The nanobody in this run covers a largely helical face of a chromosomal replication initiator DnaA C-terminal domain-containing protein. That surface mixes small and nonpolar side chains with positively charged ones.

The target: MNDKEKELWRVIDNVIKCCAIELQNGELSITREDVLGKSRAENLVMARCMVVEQMIHAGFSITTIATVLNRTVSAVRHLSKMSYTYISTSRVYRLATAQATLLNKDVEPICI

The starting nanobody: QVQLVESGGGLVQPGGSLRLSCAASRSISNFYMEGWYRQAPGKERESVASHYSFGFTDYADSVKGRFTISRDNAKNTVYLQMNSLKPEDTAVYYCTTVNVRRRSASWGQGTQVTVSS

Folding the sequences together gives this model.
């Protein structure tokens, strides 16, 4: 895995960490495979939404995000729109977003 | 980059009140979140109160009804009004600001709050 891919996965892993912390028991209940998977469980949908938003703000292109998540560009845009809904409805999502931003502020954007 | 300085901590008896202040070095009116976290010895840092630029305010269950976060934009200052203080509120309190779009976040150095008879 080259250095650019390591930075990209650092963003995803930091989001996973923040989402796991907010699940109260502190156990890692969300894996990379869960994020890449197709489960519609709300905590996994939230994690995907947050990955998309954090990657966008880190400067990754929608095409790069879609490739990494093994999803269409349209699906990535949908996840981005859903993030606004979770911001308005979920305290856990709001706090995890703040925590992920603290962890991801130094990640450099890359294109794949 | 925003510098944050907390003040207003101290020793207070149970049932008392304190008002914490967090002075920012520049305007924070467009930031995603300004908030207060606390950390008691041997415990994880936890969110106490958060104010979001889109109008939401969150409180930890343990402080709801007792603590109030507020902001004075003219002074670039965030406040935490703490009423009906309990020994369990004893902690170092930290102010934070987060700007998601600019990928910036800051912590203050903390202010000690001790609730003891």
């Amino acid at each position: 895995m080259n250095d650019k891919e390591k930075e990209l996965w650092r963003v995803i892993d930091n989001v996973i960490k923040c989402c796991a912390i907010e699940l109260q028991n502190g156990e890692l209940s969300i894996t990379r495979e869960d994020v890449l998977g197709k489960s519609r469980a709300e905590n996994l949908v939230m994690a995907r939404c947050m990955v998309v938003e954090q990657m966008i703000h880190a400067g990754f292109s929608i095409t790069t995000i879609a490739t990494v998540l093994n999803r269409t560009v349209s699906a990535v845009r949908h996840l981005s729109k859903m993030s606004y809904t979770y911001i308005s409805t979920s305290r856990v999502y709001r706090l995890a977003t703040a925590q992920a931003t603290l962890l991801n502020k130094d990640v450099e954007p890359i294109c794949i | 980059q925003v510098q944050l300085v907390e003040s207003g901590g101290g020793l207070v008896q149970p049932g008392g009140s304190l008002r914490l202040s967090c002075a920012a070095s520049r305007s924070i009116s467009n930031f995603y979140m300004e908030g207060w976290y606390r950390q008691a010895p041997g415990k994880e840092r936890e969110s106490v109160a958060s104010h979001y630029s889109f109008g939401f305010t969150d409180y930890a269950d343990s402080v709801k009804g007792r603590f109030t976060i507020s902001r004075d934009n003219a002074k670039n200052t965030v406040y935490l009004q703490m009423n009906s203080l309990k020994p369990e509120d004893t902690a170092v309190y930290y102010c934070t600001t987060v700007n998601v779009r600019r990928r910036s976040a800051s912590w203050g150095q903390g202010t000690q709050v001790t609730v003891s008879s």

Every structure and effect here is computed, and none has been confirmed by experiment. Residues are numbered sequentially along each chain, not by an antibody scheme, and substitutions are always in the binder. Each trial builds on the current lead and is compared with it.

## Trial 1: Position 100

Does V100A make the binder less sticky? Yes, it is predicted to hold less well. Val100, in the binder's CDR3 loop, rests against target His57 and Thr101. With alanine, no reliable binding pose emerges, perhaps because a lone methyl group cannot fill that space.

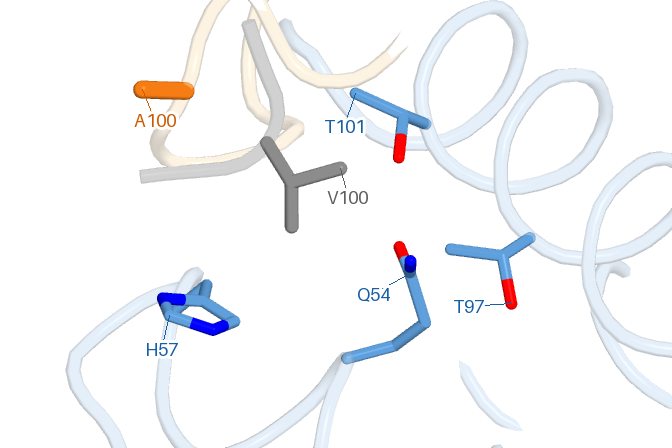
V100A laid onto the earlier pose beside target Gln54, His57, Thr97 and Thr101, with the old side chain gray, the new one orange and the target blue. Here and below, any dashes link polar atoms that lie close in one sampled model; the text counts only contacts that most of the models share.

## Trial 2: Positions 52 and 100

Would you expect Y52T and V100T to help engagement? No, they should hinder it. The first removes a CDR2 ring that lies against target Arg94, and the second puts a hydroxyl beside target His57 and Thr101. Either could explain why the modelled placement becomes uncertain.

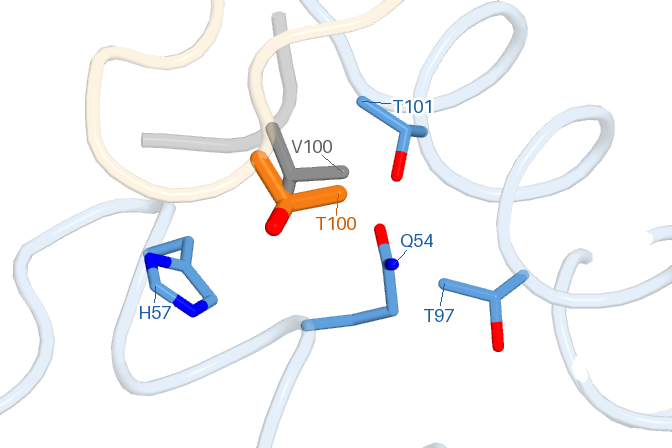
V100T beside target Gln54, His57, Thr97 and Thr101.

## Trial 3: Across the loops

Does binding survive M33L, D58E, Y59E and R103V intact? No, it is predicted to weaken. In the lead, Met33 touches target Ala98, Asp58 forms a salt bridge with target Arg94, and Tyr59 grazes target Arg91. The binder's Arg103 hydrogen-bonds to the backbone of target Asn104 and Val107, which valine's side chain cannot do. The variant has no dependable pose, and no one substitution can be blamed.

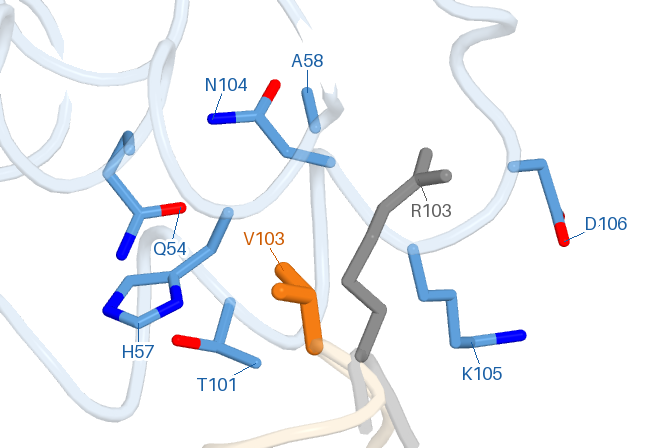
R103V laid onto the earlier pose, near target His57, Ala58, Asn104 and Lys105.

## Trial 4: Position 32

Is the binder less sticky with Y32F? Yes, according to the prediction. Tyr32 in CDR1 sits against target Ile87, Thr97 and Ala98 and hydrogen-bonds to the backbone of target Arg94. Phenylalanine lacks the hydroxyl, and the pose becomes doubtful, so that bond may matter in this design.

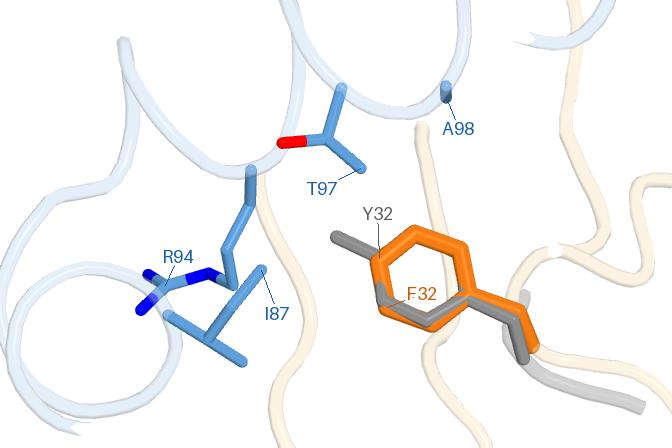
Y32F among target Ile87, Arg94, Thr97 and Ala98.

## Trial 5: Position 103

Should R103Y help the binder engage? Yes, it is expected to help. The CDR3 tyrosine keeps arginine's contacts with target His57, Ala58 and Lys105. It trades the old hydrogen bonds for packing against target Asn104 and a backbone hydrogen bond to Lys105, while the binder's Val98 gains target Leu102. A neutral ring plausibly suits a site beside lysine better than another positive charge. This variant becomes the current lead.

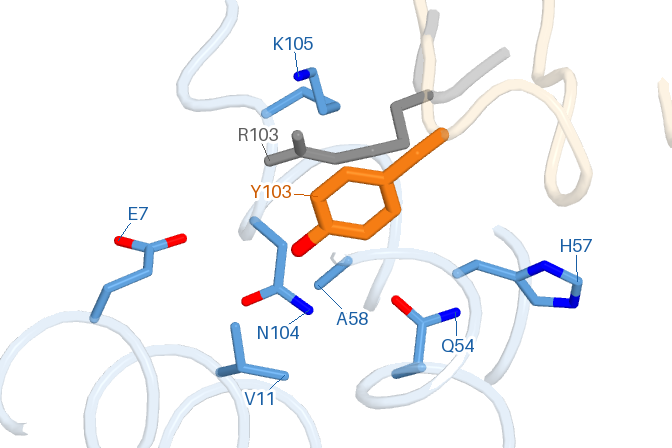
R103Y near target Gln54, His57, Ala58, Asn104 and Lys105.

## Trial 6: Position 104

Does binding come through S104V intact? No, predicted binding weakens sharply, and no convincing pose remains. The binder's Ser104 only brushes target Thr101 and Lys105, so contacts do not explain the loss. Branching may disturb the shape of CDR3.

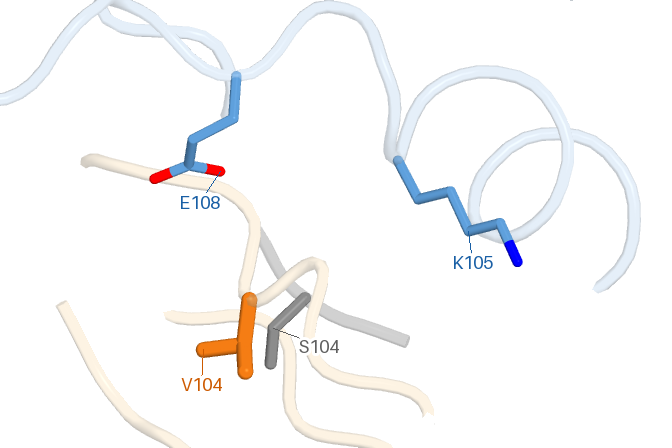
S104V near target Lys105 and Glu108.

## Trial 7: Across the loops

Do Y32L, Y59M, Y103W and S104P reduce stickiness? Yes, the modelled grip is weaker. The binder adopts a different pose, with its Leu32 against target Ala98 and Gln99. The other three new residues make no lasting contact, so the packing Tyr103 supplied is gone. Their separate effects are unknown.

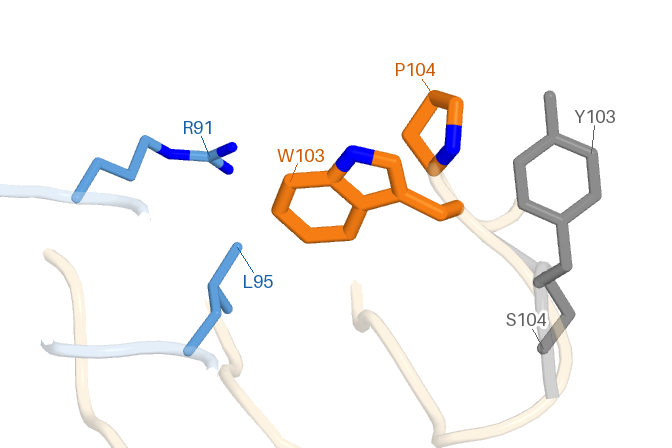
Y103W and S104P with target Arg91 and Leu95, the old binder laid onto the new pose.

## Trial 8: Position 100

Would V100S help engagement? No, it should hinder it severely. The binder's Val100 leans on target His57, while the serine variant cannot be placed with confidence. Together with alanine, this suggests that the site needs nonpolar bulk.

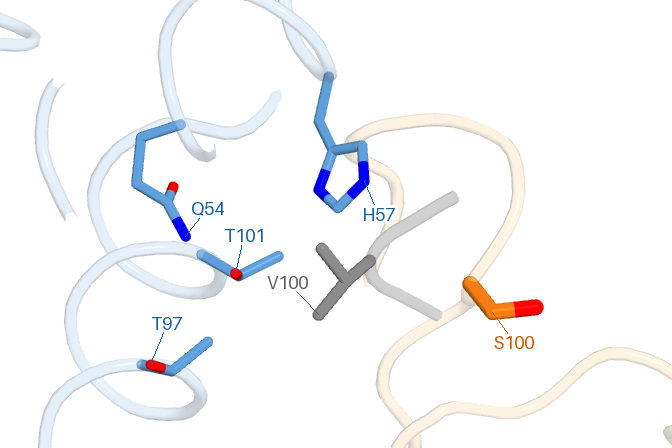
V100S beside target Gln54, His57, Thr97 and Thr101.

## Trial 9: Positions 101 and 105

Does binding withstand R101P and A105G? No, it is predicted to fall steeply, leaving the pose unresolved. The binder's Arg101 hardly reaches target His57, but its Ala105 rests on target Leu102. Glycine removes that methyl group and loosens the backbone, while proline constrains it. Either might upset CDR3.

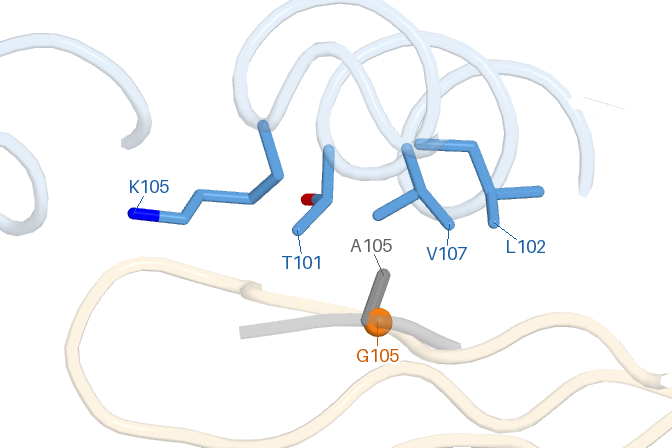
A105G laid onto the earlier pose, near target Thr101, Leu102, Lys105 and Val107.

## Trial 10: Position 98

Does V98A leave the binder less sticky? Yes, much less so in the model. The binder's Val98, in CDR3, nestles against target Ala98, Thr101 and Leu102. Trimming it probably hollows out a central nonpolar contact, and no trustworthy pose is found.

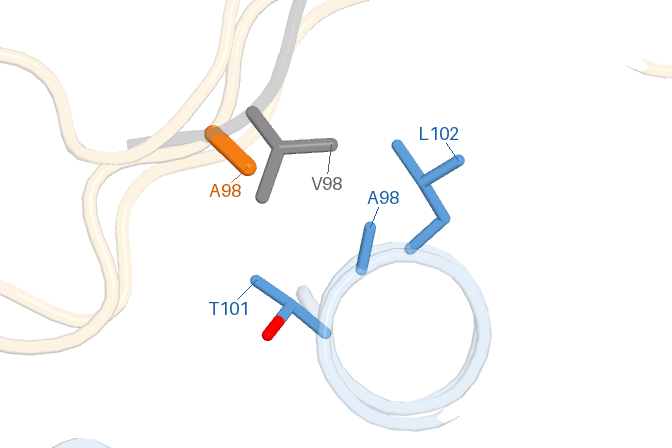
V98A beside target Ala98, Thr101 and Leu102.

## Trial 11: Position 100

Would you expect V100L to help? Yes, predicted engagement improves. Where valine touches only target His57, leucine also reaches target Thr97 and Thr101 and makes a backbone hydrogen bond with His57. The binder's Tyr103 adds a hydrogen bond to target Gln54 and contact with Thr101, though its Met33 leaves target Ala98. The longer nonpolar side chain seems to fill the site better, and it is carried forward.

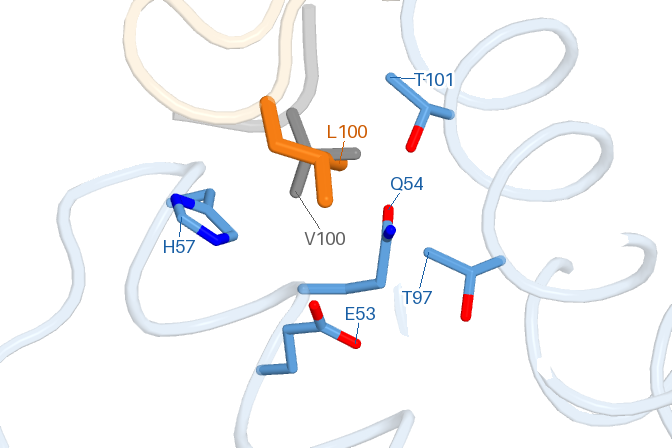
V100L among target Glu53, Gln54, His57, Thr97 and Thr101.

## Trial 12: Positions 34 and 53

Does binding survive E34V and S53I? Yes, and it is predicted to improve. Binder position 34 makes no steady target contact before or after, and Ile53 in CDR2 only just reaches target Ile87. Elsewhere, the binder's Thr96 gains target Leu102 and its Ser47 loses target Leu95. These small shifts do not clearly explain the gain, but both substitutions join the current lead.

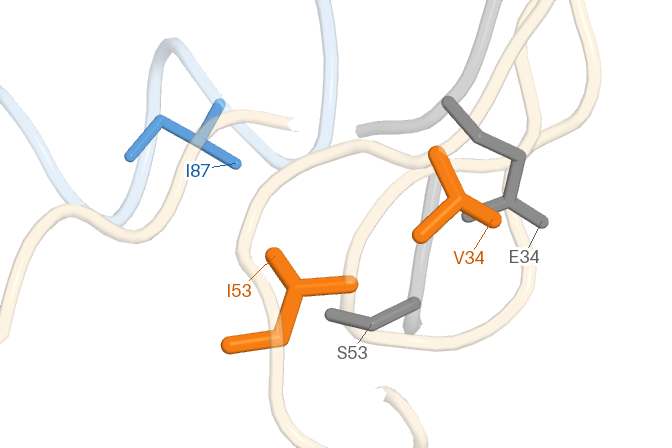
S53I and E34V, with target Ile87.

## Trial 13: CDR2 and CDR3

With F56Q, D58E, L100Y and Y103M, is the binder less sticky? Yes, by a wide predicted margin. The binder's Glu58 keeps the salt bridge to target Arg94, and its Tyr100 adds contacts with target Glu53 and Gln54. However, its Gln56 loses target Ser88, and its Met103 loses target Thr101, Lys105 and all of tyrosine's hydrogen bonds. Those losses may outweigh the gains, though no substitution is isolated.

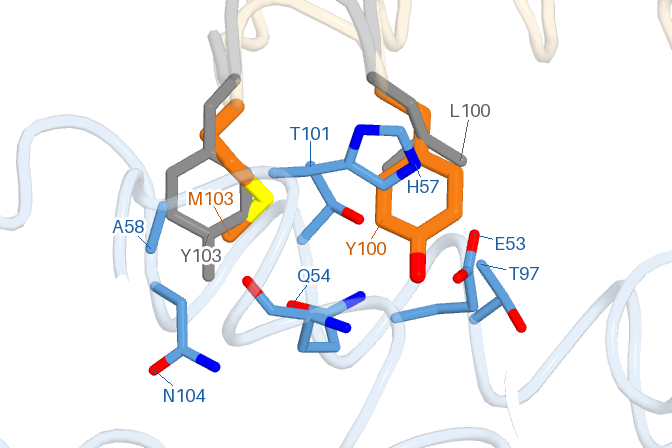
Y103M and L100Y near target Glu53, Gln54, His57, Thr101 and Asn104.

## Trial 14: Position 58

Should D58Y aid engagement? No, it is expected to hinder it badly. Asp58 in CDR2 lies against target Arg91 and pairs with target Arg94, whereas neutral tyrosine finds no stable contact. The pose shifts, and the binder's Tyr32 and Tyr52 also lose Arg94. The negative charge appears to anchor this side of the interface.

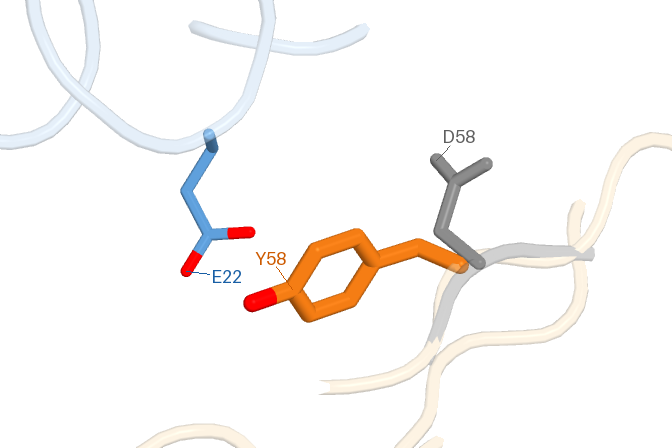
D58Y with target Glu22, the old binder laid onto the new pose.

## Trial 15: Across the loops

Does binding stay intact with Y32F, F54Y, F56I and T96V? Yes, and the prediction improves. The binder's Phe32 keeps target Ile87, Thr97 and Ala98 while giving up the hydrogen bond. Its Ile56 retains target Ser88 and Arg94, and its Val96 retains target Leu102, a natural partner for a nonpolar side chain. Binder Tyr54 eases away from target Ile87 as Ile53 settles against it, and binder Tyr37 loses target Leu102.

All four are carried forward, with no individual credit. Y32F alone hurt the starting design, so its cost is either offset here or dependent on its surroundings.

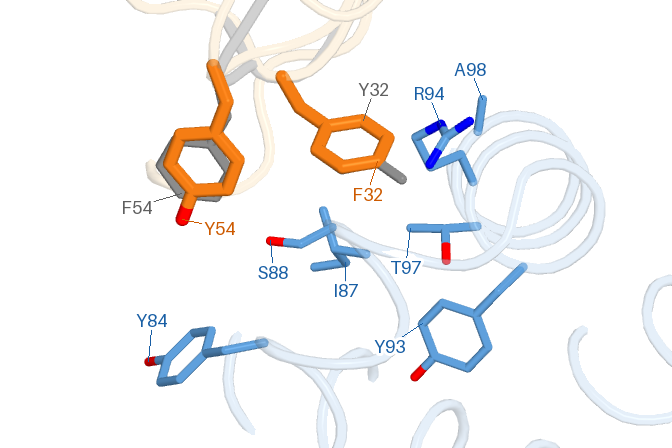
Y32F and F54Y near target Ile87, Ser88, Arg94, Thr97 and Ala98.

## Trial 16: Positions 53 and 104

Do I53Q and S104K make the binder less sticky? Yes, predicted binding drops heavily. Polar Gln53 loses the nonpolar contact with target Ile87, and the binder's Lys104 finds no steady partner, possibly repelled by target Lys105. Binder Tyr103 also loses its hydrogen bond to target Asn104, and binder Trp107 leaves target Glu108. Either substitution could be responsible.

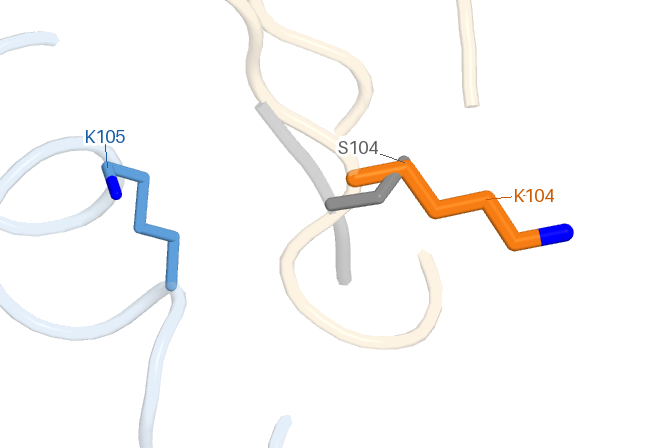
S104K near target Lys105.

## Trial 17: Position 105

Would you expect A105L to help? No, it should be a major hindrance. The CDR3 leucine keeps target Leu102 and adds target Lys105, but its neighbors pay. Binder Val96 loses target Leu102, Val98 loses target Ala98, and Leu100 loses target Thr97. The extra bulk seems to prop the loop away from the helix.

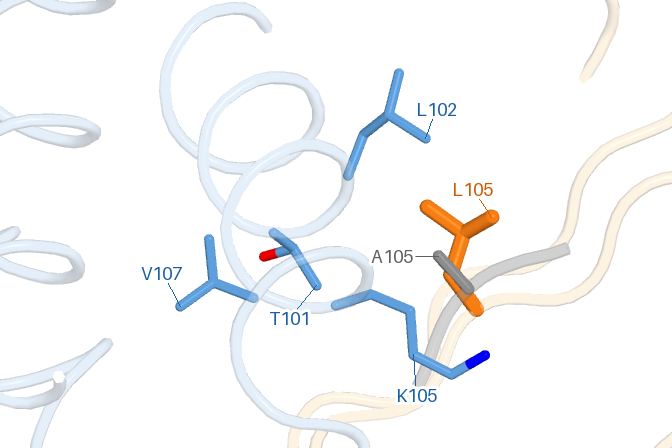
A105L beside target Thr101, Leu102, Lys105 and Val107.

## What this target wants

The best design is the lead from trial 15, carrying Y32F, E34V, S53I, F54Y, F56I, T96V, V100L and R103Y. It is predicted to bind far better than the start, with a confidently modelled interface.

Its sequence: QVQLVESGGGLVQPGGSLRLSCAASRSISNFFMVGWYRQAPGKERESVASHYIYGITDYADSVKGRFTISRDNAKNTVYLQMNSLKPEDTAVYYCVTVNLRRYSASWGQGTQVTVSS

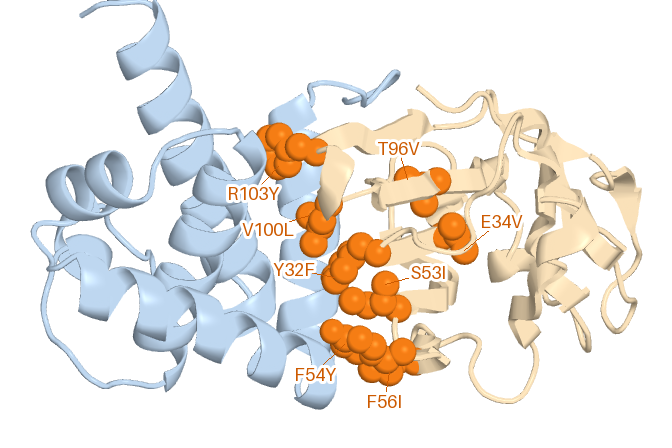
The final complex, with the target pale blue, the binder pale orange and the side chains that differ from the start as orange spheres.

The predictions favor a closely fitted, largely nonpolar CDR3. That means valine at binder position 98 against target Ala98, Thr101 and Leu102, and leucine at 100 against target His57, Thr97 and Thr101. Tyrosine at 103 adds both packing and hydrogen bonds around target Gln54, Asn104 and Lys105. The binder's Val96, Ala105 and framework Trp107 gather around target Leu102.

On the other side, they favor an acidic residue at binder position 58, paired with target Arg94. The best design flanks that arginine with Tyr52 and Ile56, and covers target Ile87 with Phe32 and Ile53, though these choices are less well isolated.

The predictions argue against shrinking binder positions 98 or 100, removing the charge at 58, or adding bulk at 104 or 105. A new contact is of little use if it costs the neighboring residues theirs.